# Nanobody design review: a DUF177 domain-containing protein

The target was a DUF177 domain-containing protein from Acholeplasmataceae.

Target sequence: MKWSLQQLKKFNNEVHEFSYEPNLKARTLETHDILDIKSLHVEGTLKEISFNRFEVLFTITGILVLEDAVTLEEIDYPVDLECEEICDTQMNADEDIYFIEKNTLDLDELVWINIILHKPMRVSNSD

Starting nanobody, numbered sequentially rather than by an antibody scheme: QVQLQESGGGLVQAGGSLRLSCAASGTTYRIKLMGWYRQAPGKERELVASIISAGITQYADSVKGRFTISRDNAKNTVYLQMNSLKPEDTAVYYCAVKVLLGRGSGTFEDYWGQGTQVTVSS

Predicted structure:
């Protein structure tokens, strides 16, 4: 799910609700420990909070298939994540914000980075 | 690289309280997530609680209502207040952090503390 900056401005400072099921299975190839995604549901709200700055509040529910670092077994790992992202068209290295690149807010990317952020950390055998 | 200094573990009676702390140093990158995992003898390491820089928290079901996680972003320090401790909470508690690398979102580097023992006697 994506919005152009023009679409975002049409919400006119009102709360925009969304609900969808992203297809992120191909993104699992970018990881060493996420083997599959069985289900994924995302719902939340988007609102412009200041000029070209947007607050995205969303929940991620679903099931990841993880590889156990020790046993190498597949584990069905349920997720129920509450997420907040502040998105802006201007980059600022000192702020915890998501940069809206090419006038496009990519909600699938926000969902992916929050899955990666919140997934269990792997225990390394080599340490 | 990133160094994690844990403190606050020990022996406590059931119903008691402990406060764990972990200070992170050795990076100029943003520490997005800080948290605590635990590992009891013969069990897998499990998430106890985590907190992101924005202040949003997660808790394992077994600790909800008893444990409180907080962080001081200026000090890169995470705290775990453990109340109403039970013998089942006996484990090695590990500080854990995720550091955001570079410009790319979704590129994190994970670091573990050495662990601190928490023992809850009946």
């Amino acid at each position: 799910m994506k919005w152009s900056l023009q679409q975002l401005k049409k919400f006119n400072n009102e709360v925009h609700e969304f609900s969808y099921e992203p297809n992120l299975k191909a993104r699992t190839l970018e990881t060493h420990d996420i083997l599959d995604i069985k289900s994924l549901h995302v719902e939340g709200t988007l609102k412009e909070i200041s000029f070209n700055r947007f607050e995205v509040l969303f929940t991620i529910t679903g099931i990841l298939v993880l590889e156990d670092a020790v046993t190498l077994e597949e584990i069905d790992y349920p997720v129920d994540l509450e997420c907040e992202e502040i998105c802006d068209t201007q980059m600022n290295a000192d702020e915890d914000i998501y940069f809206i690149e090419k006038n496009t807010l990519d909600l699938d990317e926000l969902v992916w980075i929050n899955i990666i952020l919140h997934k269990p950390m792997r225990v390394s055998n080599s340490d | 690289q990133v160094q994690l200094q844990e403190s606050g573990g020990g022996l406590v009676q059931a119903g008691g309280s402990l406060r764990l702390s972990c200070a992170a140093s050795g990076t100029t990158y943003r520490i997005k997530l800080m948290g605590w995992y635990r590992q009891a003898p013969g069990k897998e390491r499990e998430l106890v609680a985590s907190i992101i820089s924005a202040g949003i928290t997660q808790y394992a079901d077994s600790v909800k209502g008893r444990f409180t996680i907080s962080r001081d972003n200026a000090k890169n320090t995470v705290y775990l207040q453990m109340n109403s401790l039970k013998p089942e909470d006996t484990a090695v508690y590990y500080c854990a952090v995720k550091v955001l690398l570079g410009r790319g979102s979704g590129t994190f580097e994970d670091y573990w503390g050495q662990g601190t023992q928490v023992t809850v006697s009946s």

All structures and binding outcomes here were computed, and none was measured experimentally.

## 1. D110->W

The nanobody's D110, in CDR3, rested against target M121. Substituting tryptophan was predicted to be very harmful, and the starting design remained the running best. The variant could not be placed reliably, perhaps because the indole was too large for the space beside M121.

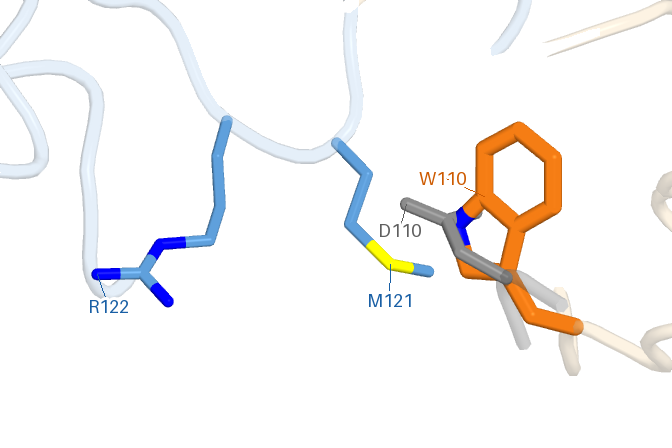
D110->W, with the old side chain in gray, the new one in orange, and target M121 and R122 in blue. Each close-up shows one of several predicted models, with close polar atoms joined by dashes; the text goes by what most predictions agree on, which may be fewer bonds.

## 2. I56->L + D110->S

I56 in CDR2 lay against target C83, and D110 against target M121. Changing both was predicted to be harmless but no improvement, so neither substitution was kept. L56 also reached target E84, S110 retained M121, and binder K98 added hydrogen bonds to the backbone of target L117 and K119. The extra contacts evidently brought no net benefit.

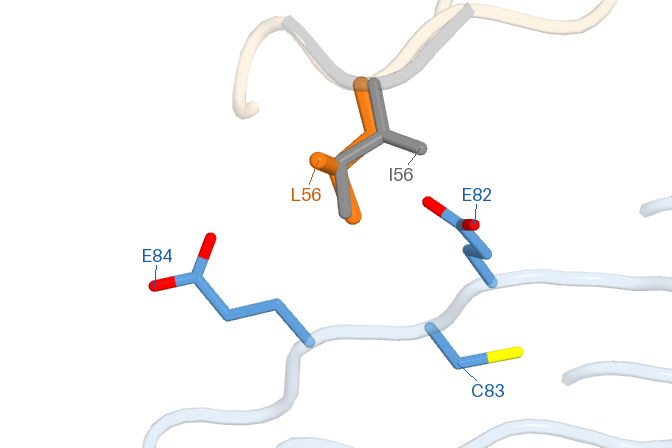
I56->L beside target E82, C83 and E84.

## 3. F108->S + D110->E

In CDR3, F108 covered I116 and L117 on a target helix, while D110 met target M121. Computed binding went down, and the pair was dropped. No dependable pose emerged. Serine probably left the hydrophobic helix surface uncovered, although the glutamate may have contributed.

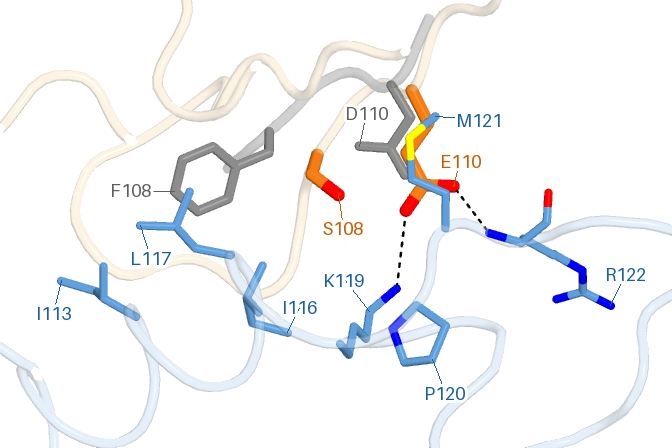
F108->S + D110->E with target I113, I116, L117 and M121.

## 4. K98->E + D110->E

K98 in CDR3 hydrogen-bonded to the backbone of target I116 and lay along L117 and M121, near the like-charged K119. Binder D110 also touched M121. The two glutamates gave a large predicted loss and were discarded. The binding mode was uncertain, but glutamate cannot donate lysine's hydrogen bond, which plausibly outweighed any relief of repulsion.

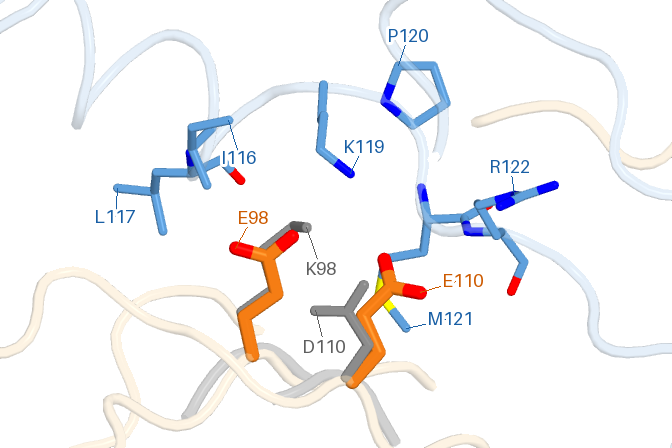
K98->E + D110->E laid onto the earlier pose, near target I116, L117, K119 and M121.

## 5. L33->I + G106->R

L33 in CDR1 contacted target L117, and G106 in CDR3 only grazed target I113 and I116. The variant was a much poorer predicted binder and was set aside. Without a trustworthy pose, the cause was unclear: isoleucine's branching may have disturbed the packing, or arginine may have crowded the helix.

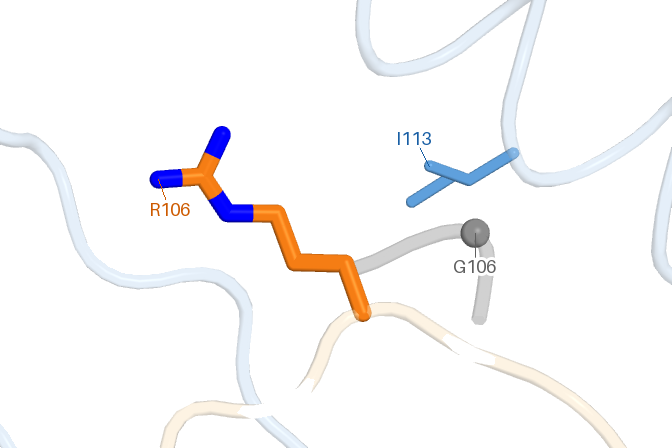
G106->R laid onto the earlier pose, beside target I113.

## 6. L33->E + S53->N + K98->W

Binder L33 and K98 both touched target L117, with K98 also holding the I116 backbone. S53 in CDR2 hydrogen-bonded to target D96. These substitutions were expected to reduce affinity sharply and were not retained. No reliable complex was obtained. A charge beside L117 and a bulky replacement for lysine were both plausible causes.

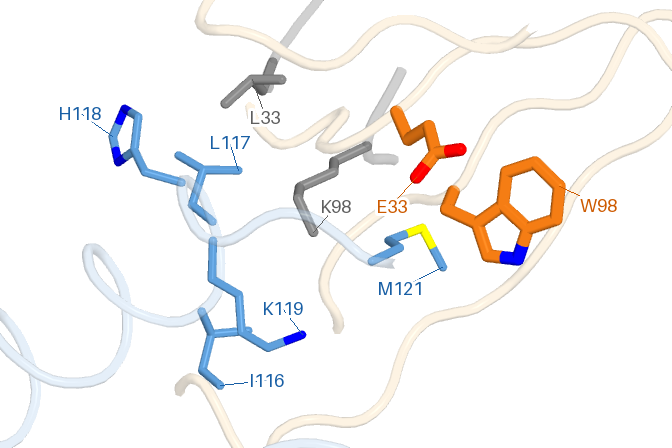
L33->E + K98->W among target I116, L117, H118 and M121.

## 7. A54->N + D110->Q

A54 in CDR2 made marginal contact with target E84, and D110 sat on target M121. This step was a predicted gain and became the running best. N54 brushed target E84 and D96, Q110 kept M121, and binder K98 gained hydrogen bonds to the backbone of target L117 and K119. Removing the aspartate may have freed K98, but the same bonds appeared in step 2 without benefit, so they did not fully explain the result.

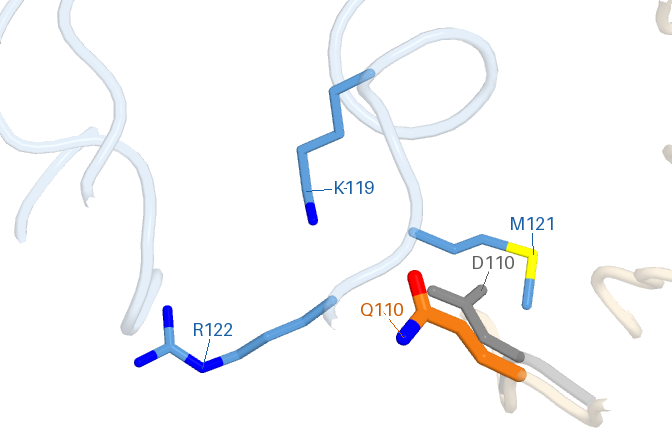
D110->Q near target K119, M121 and R122.

## 8. N54->F

Binder N54 lay at the edge of target E84 and D96. Phenylalanine was predicted to be harmful, so asparagine stayed. The ring pressed against D96, and binder R30 lost its backbone hydrogen bond to target A93, although binder E44 and Q58 gained contacts. A nonpolar ring probably suited this acidic patch poorly.

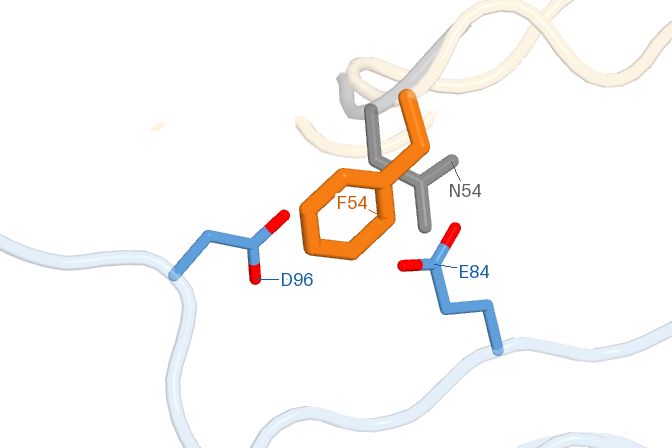
N54->F beside target E84 and D96.

## 9. K32->S + Q58->K

K32 in CDR1 formed a salt bridge with target D96 and touched L117, while Q58 in CDR2 skimmed target D80, L81 and H118. Computed binding fell steeply, leaving the running best unchanged. The variant had no credible pose. Losing the salt bridge was a likely cause, though the new lysine was never tested alone.

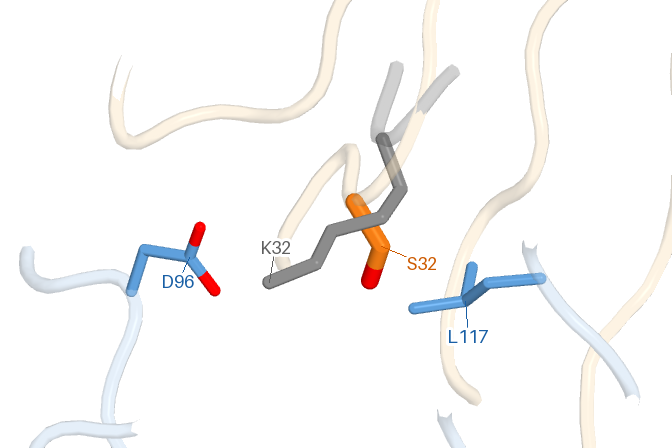
K32->S with target D96 and L117.

## 10. I56->L + V97->I + S105->N

Binder I56 rested on target C83 and E84. In CDR3, V97 and S105 made only faint contact with target M121 and E109, respectively. Predicted binding was about the same, and nothing was carried forward. All three new side chains touched the target only lightly, suggesting that these mild changes had little to act on.

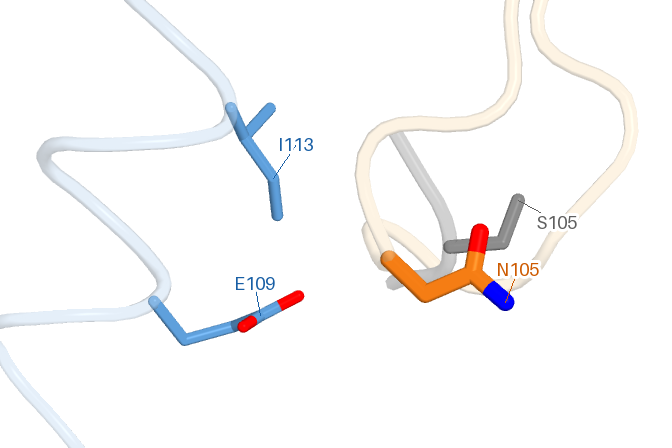
S105->N near target E109 and I113.

## 11. N54->Q + I56->E

Binder N54 bordered target E84 and D96, and I56 contacted target C83 and E84. The pair produced a predicted loss and was dropped. Q54 hydrogen-bonded to the E84 backbone, but E56 held no lasting contact, probably because target E82 and E84 repelled it.

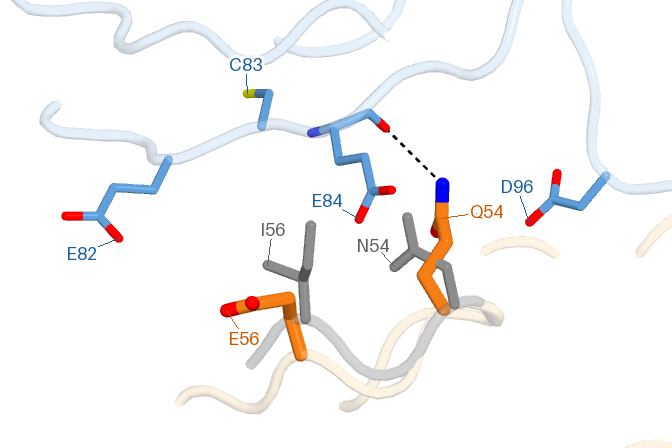
N54->Q + I56->E facing target E82, C83, E84 and D96.

## 12. I52->T + S53->F + N54->R

Along CDR2, I52 touched target L117, S53 hydrogen-bonded to target D96, and N54 grazed target E84 and D96. The combination was expected to enhance affinity greatly and became the running best.

R54 lay across target E84, I86 and D96, forming a salt bridge with D96 and a hydrogen bond to its backbone. F53 also leaned on D96, T52 brushed target H118, and binder I56 reached target E82. A long, positive side chain in an acidic patch was the most appealing explanation, but this step did not isolate arginine's share.

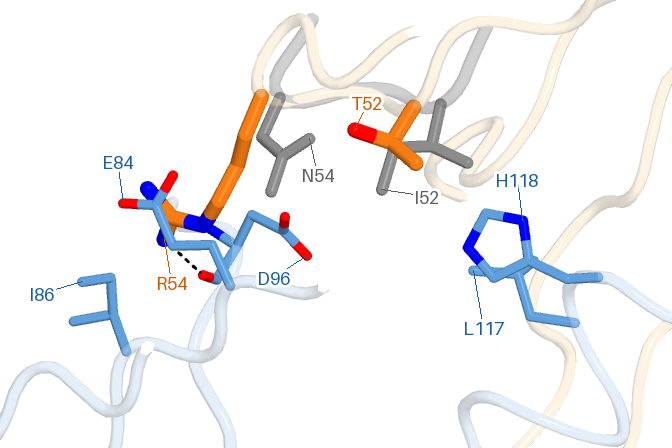
I52->T + N54->R with target E84, I86, D96, L117 and H118.

## 13. R54->M + F108->D

Binder R54 was paired with target D96, and F108 covered target I116 and L117. Replacing both was predicted to be severely harmful, so they stayed. No convincing pose was found. Methionine could not form the salt bridge and aspartate put charge by a hydrophobic surface, either of which could explain the loss.

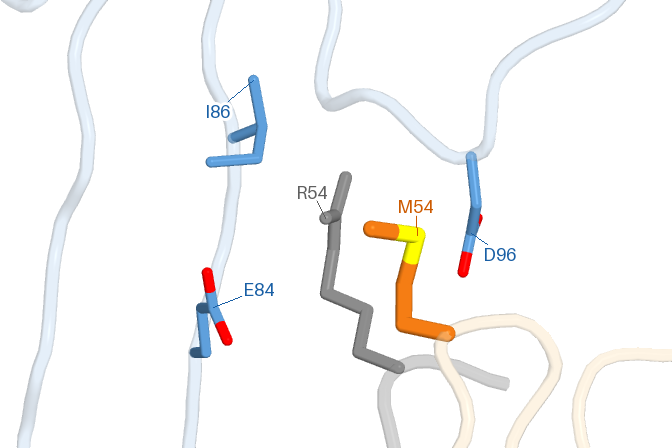
R54->M beside target E84, I86 and D96.

## 14. R54->F + S105->T + F108->L

Binder R54 engaged the target's acidic patch and F108 its helix, whereas S105 had no persistent partner. The result was a far poorer predicted binder and was discarded. Its placement was unreliable. Phenylalanine at 54 had already fared badly in step 8, though the smaller leucine at 108 may have added to the cost.

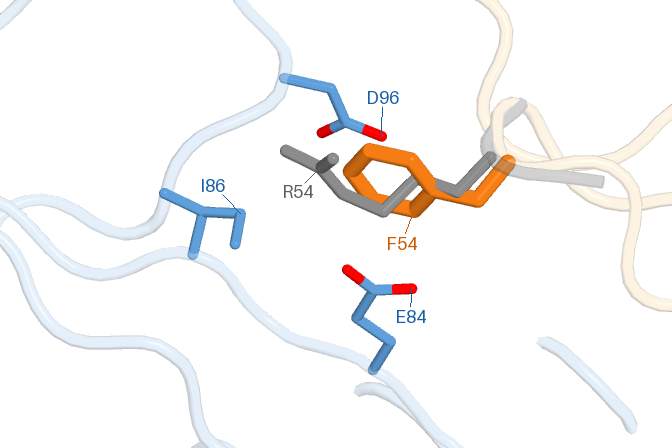
R54->F beside target E84, I86 and D96.

## 15. Q58->M

Binder Q58 loosely approached target D80, L81, E82 and H118. Methionine left computed binding essentially unchanged and was not adopted. It settled against L81 and H118, so the site appeared to accept either a polar or a nonpolar side chain of this length.

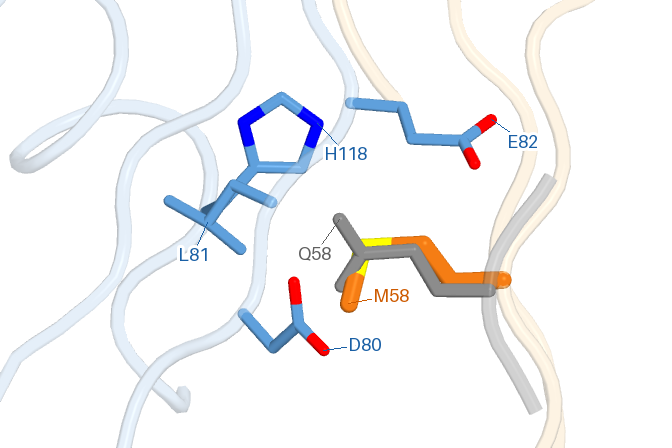
Q58->M among target D80, L81, E82 and H118.

## 16. Q110->P

Binder Q110 lay against target M121. Proline was predicted to be helpful and joined the running best. It touched the same methionine, so the contacts did not explain the gain. Its ring may have stiffened the end of CDR3 in a useful shape.

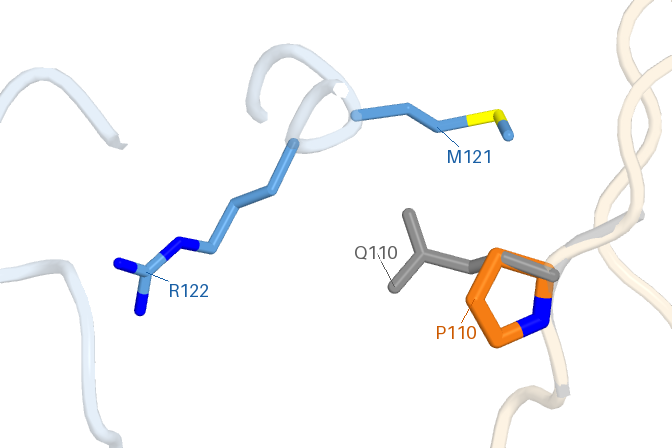
Q110->P next to target M121 and R122.

## 17. S105->Y + T107->I

In CDR3, S105 skimmed target E109 and I113, and T107 had no stable contact. The pair was predicted to be harmless, with no clear gain, and was left out. Y105 hydrogen-bonded to target E85 and contacted I97, Y98 and I113, while binder I107 stayed unengaged. Binder R103 lost its contact with target M91, which may have offset the tyrosine's additions.

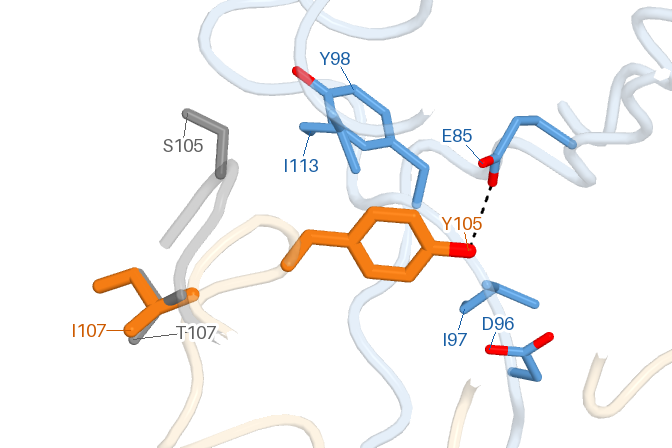
S105->Y + T107->I, with the old binder laid onto the new pose, near target E85, I97, Y98 and I113.

## 18. Y29->F + I56->Y

Y29 in CDR1 made no consistent contact, and binder I56 rested on target E82. Computed binding went up, and both substitutions were kept. Y56 spanned target E82 and E84 and hydrogen-bonded to E84, while F29 remained unengaged. In the framework, E44 gained a salt bridge with target R122, as W112 lost its hydrogen bond to that residue's backbone and R45 left target V123. Tyrosine's ring and hydroxyl probably suited the acidic strand, although its effect was not isolated.

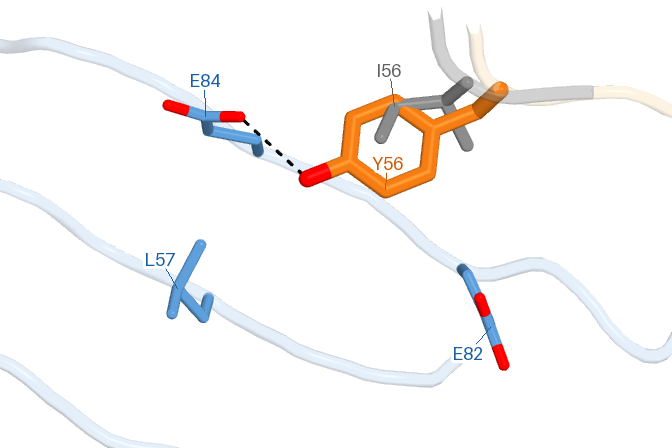
I56->Y with target L57, E82 and E84.

## The resulting design

The overall best came from step 18 and was a far better predicted binder than the start. It carried Y29->F + I52->T + S53->F + A54->R + I56->Y + D110->P.

Final sequence: QVQLQESGGGLVQAGGSLRLSCAASGTTFRIKLMGWYRQAPGKERELVASITFRGYTQYADSVKGRFTISRDNAKNTVYLQMNSLKPEDTAVYYCAVKVLLGRGSGTFEPYWGQGTQVTVSS

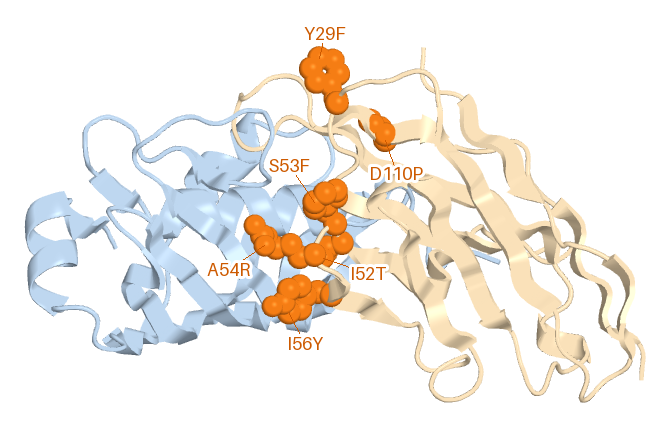
The final complex, with the target in pale blue, the binder in pale orange, and side chains that differ from the start as orange spheres.

## What this target wants from a binder

At the target's acidic patch of E82, E84 and D96, the predictions favored positive charges and hydrogen-bond donors. In the final design, binder K32 formed a salt bridge with D96, R54 bridged both E84 and D96, Y56 bonded to E84, and R30 held the neighboring loop's backbone.

Around target I113, I116, L117 and M121, they favored hydrophobic cover from binder L33, F108 and W112, with K98 and Y37 hydrogen-bonding to the target backbone. Proline was the preferred residue tried at binder position 110. Positions 58 and 105 tolerated change, but added contacts there brought no predicted gain.

The predictions argued against tryptophan at 110 and phenylalanine at 54, each tested alone. Combined substitutions also suggested, less certainly, keeping K32, K98 and F108 and avoiding acidic side chains at binder positions 33, 56, 98 and 108.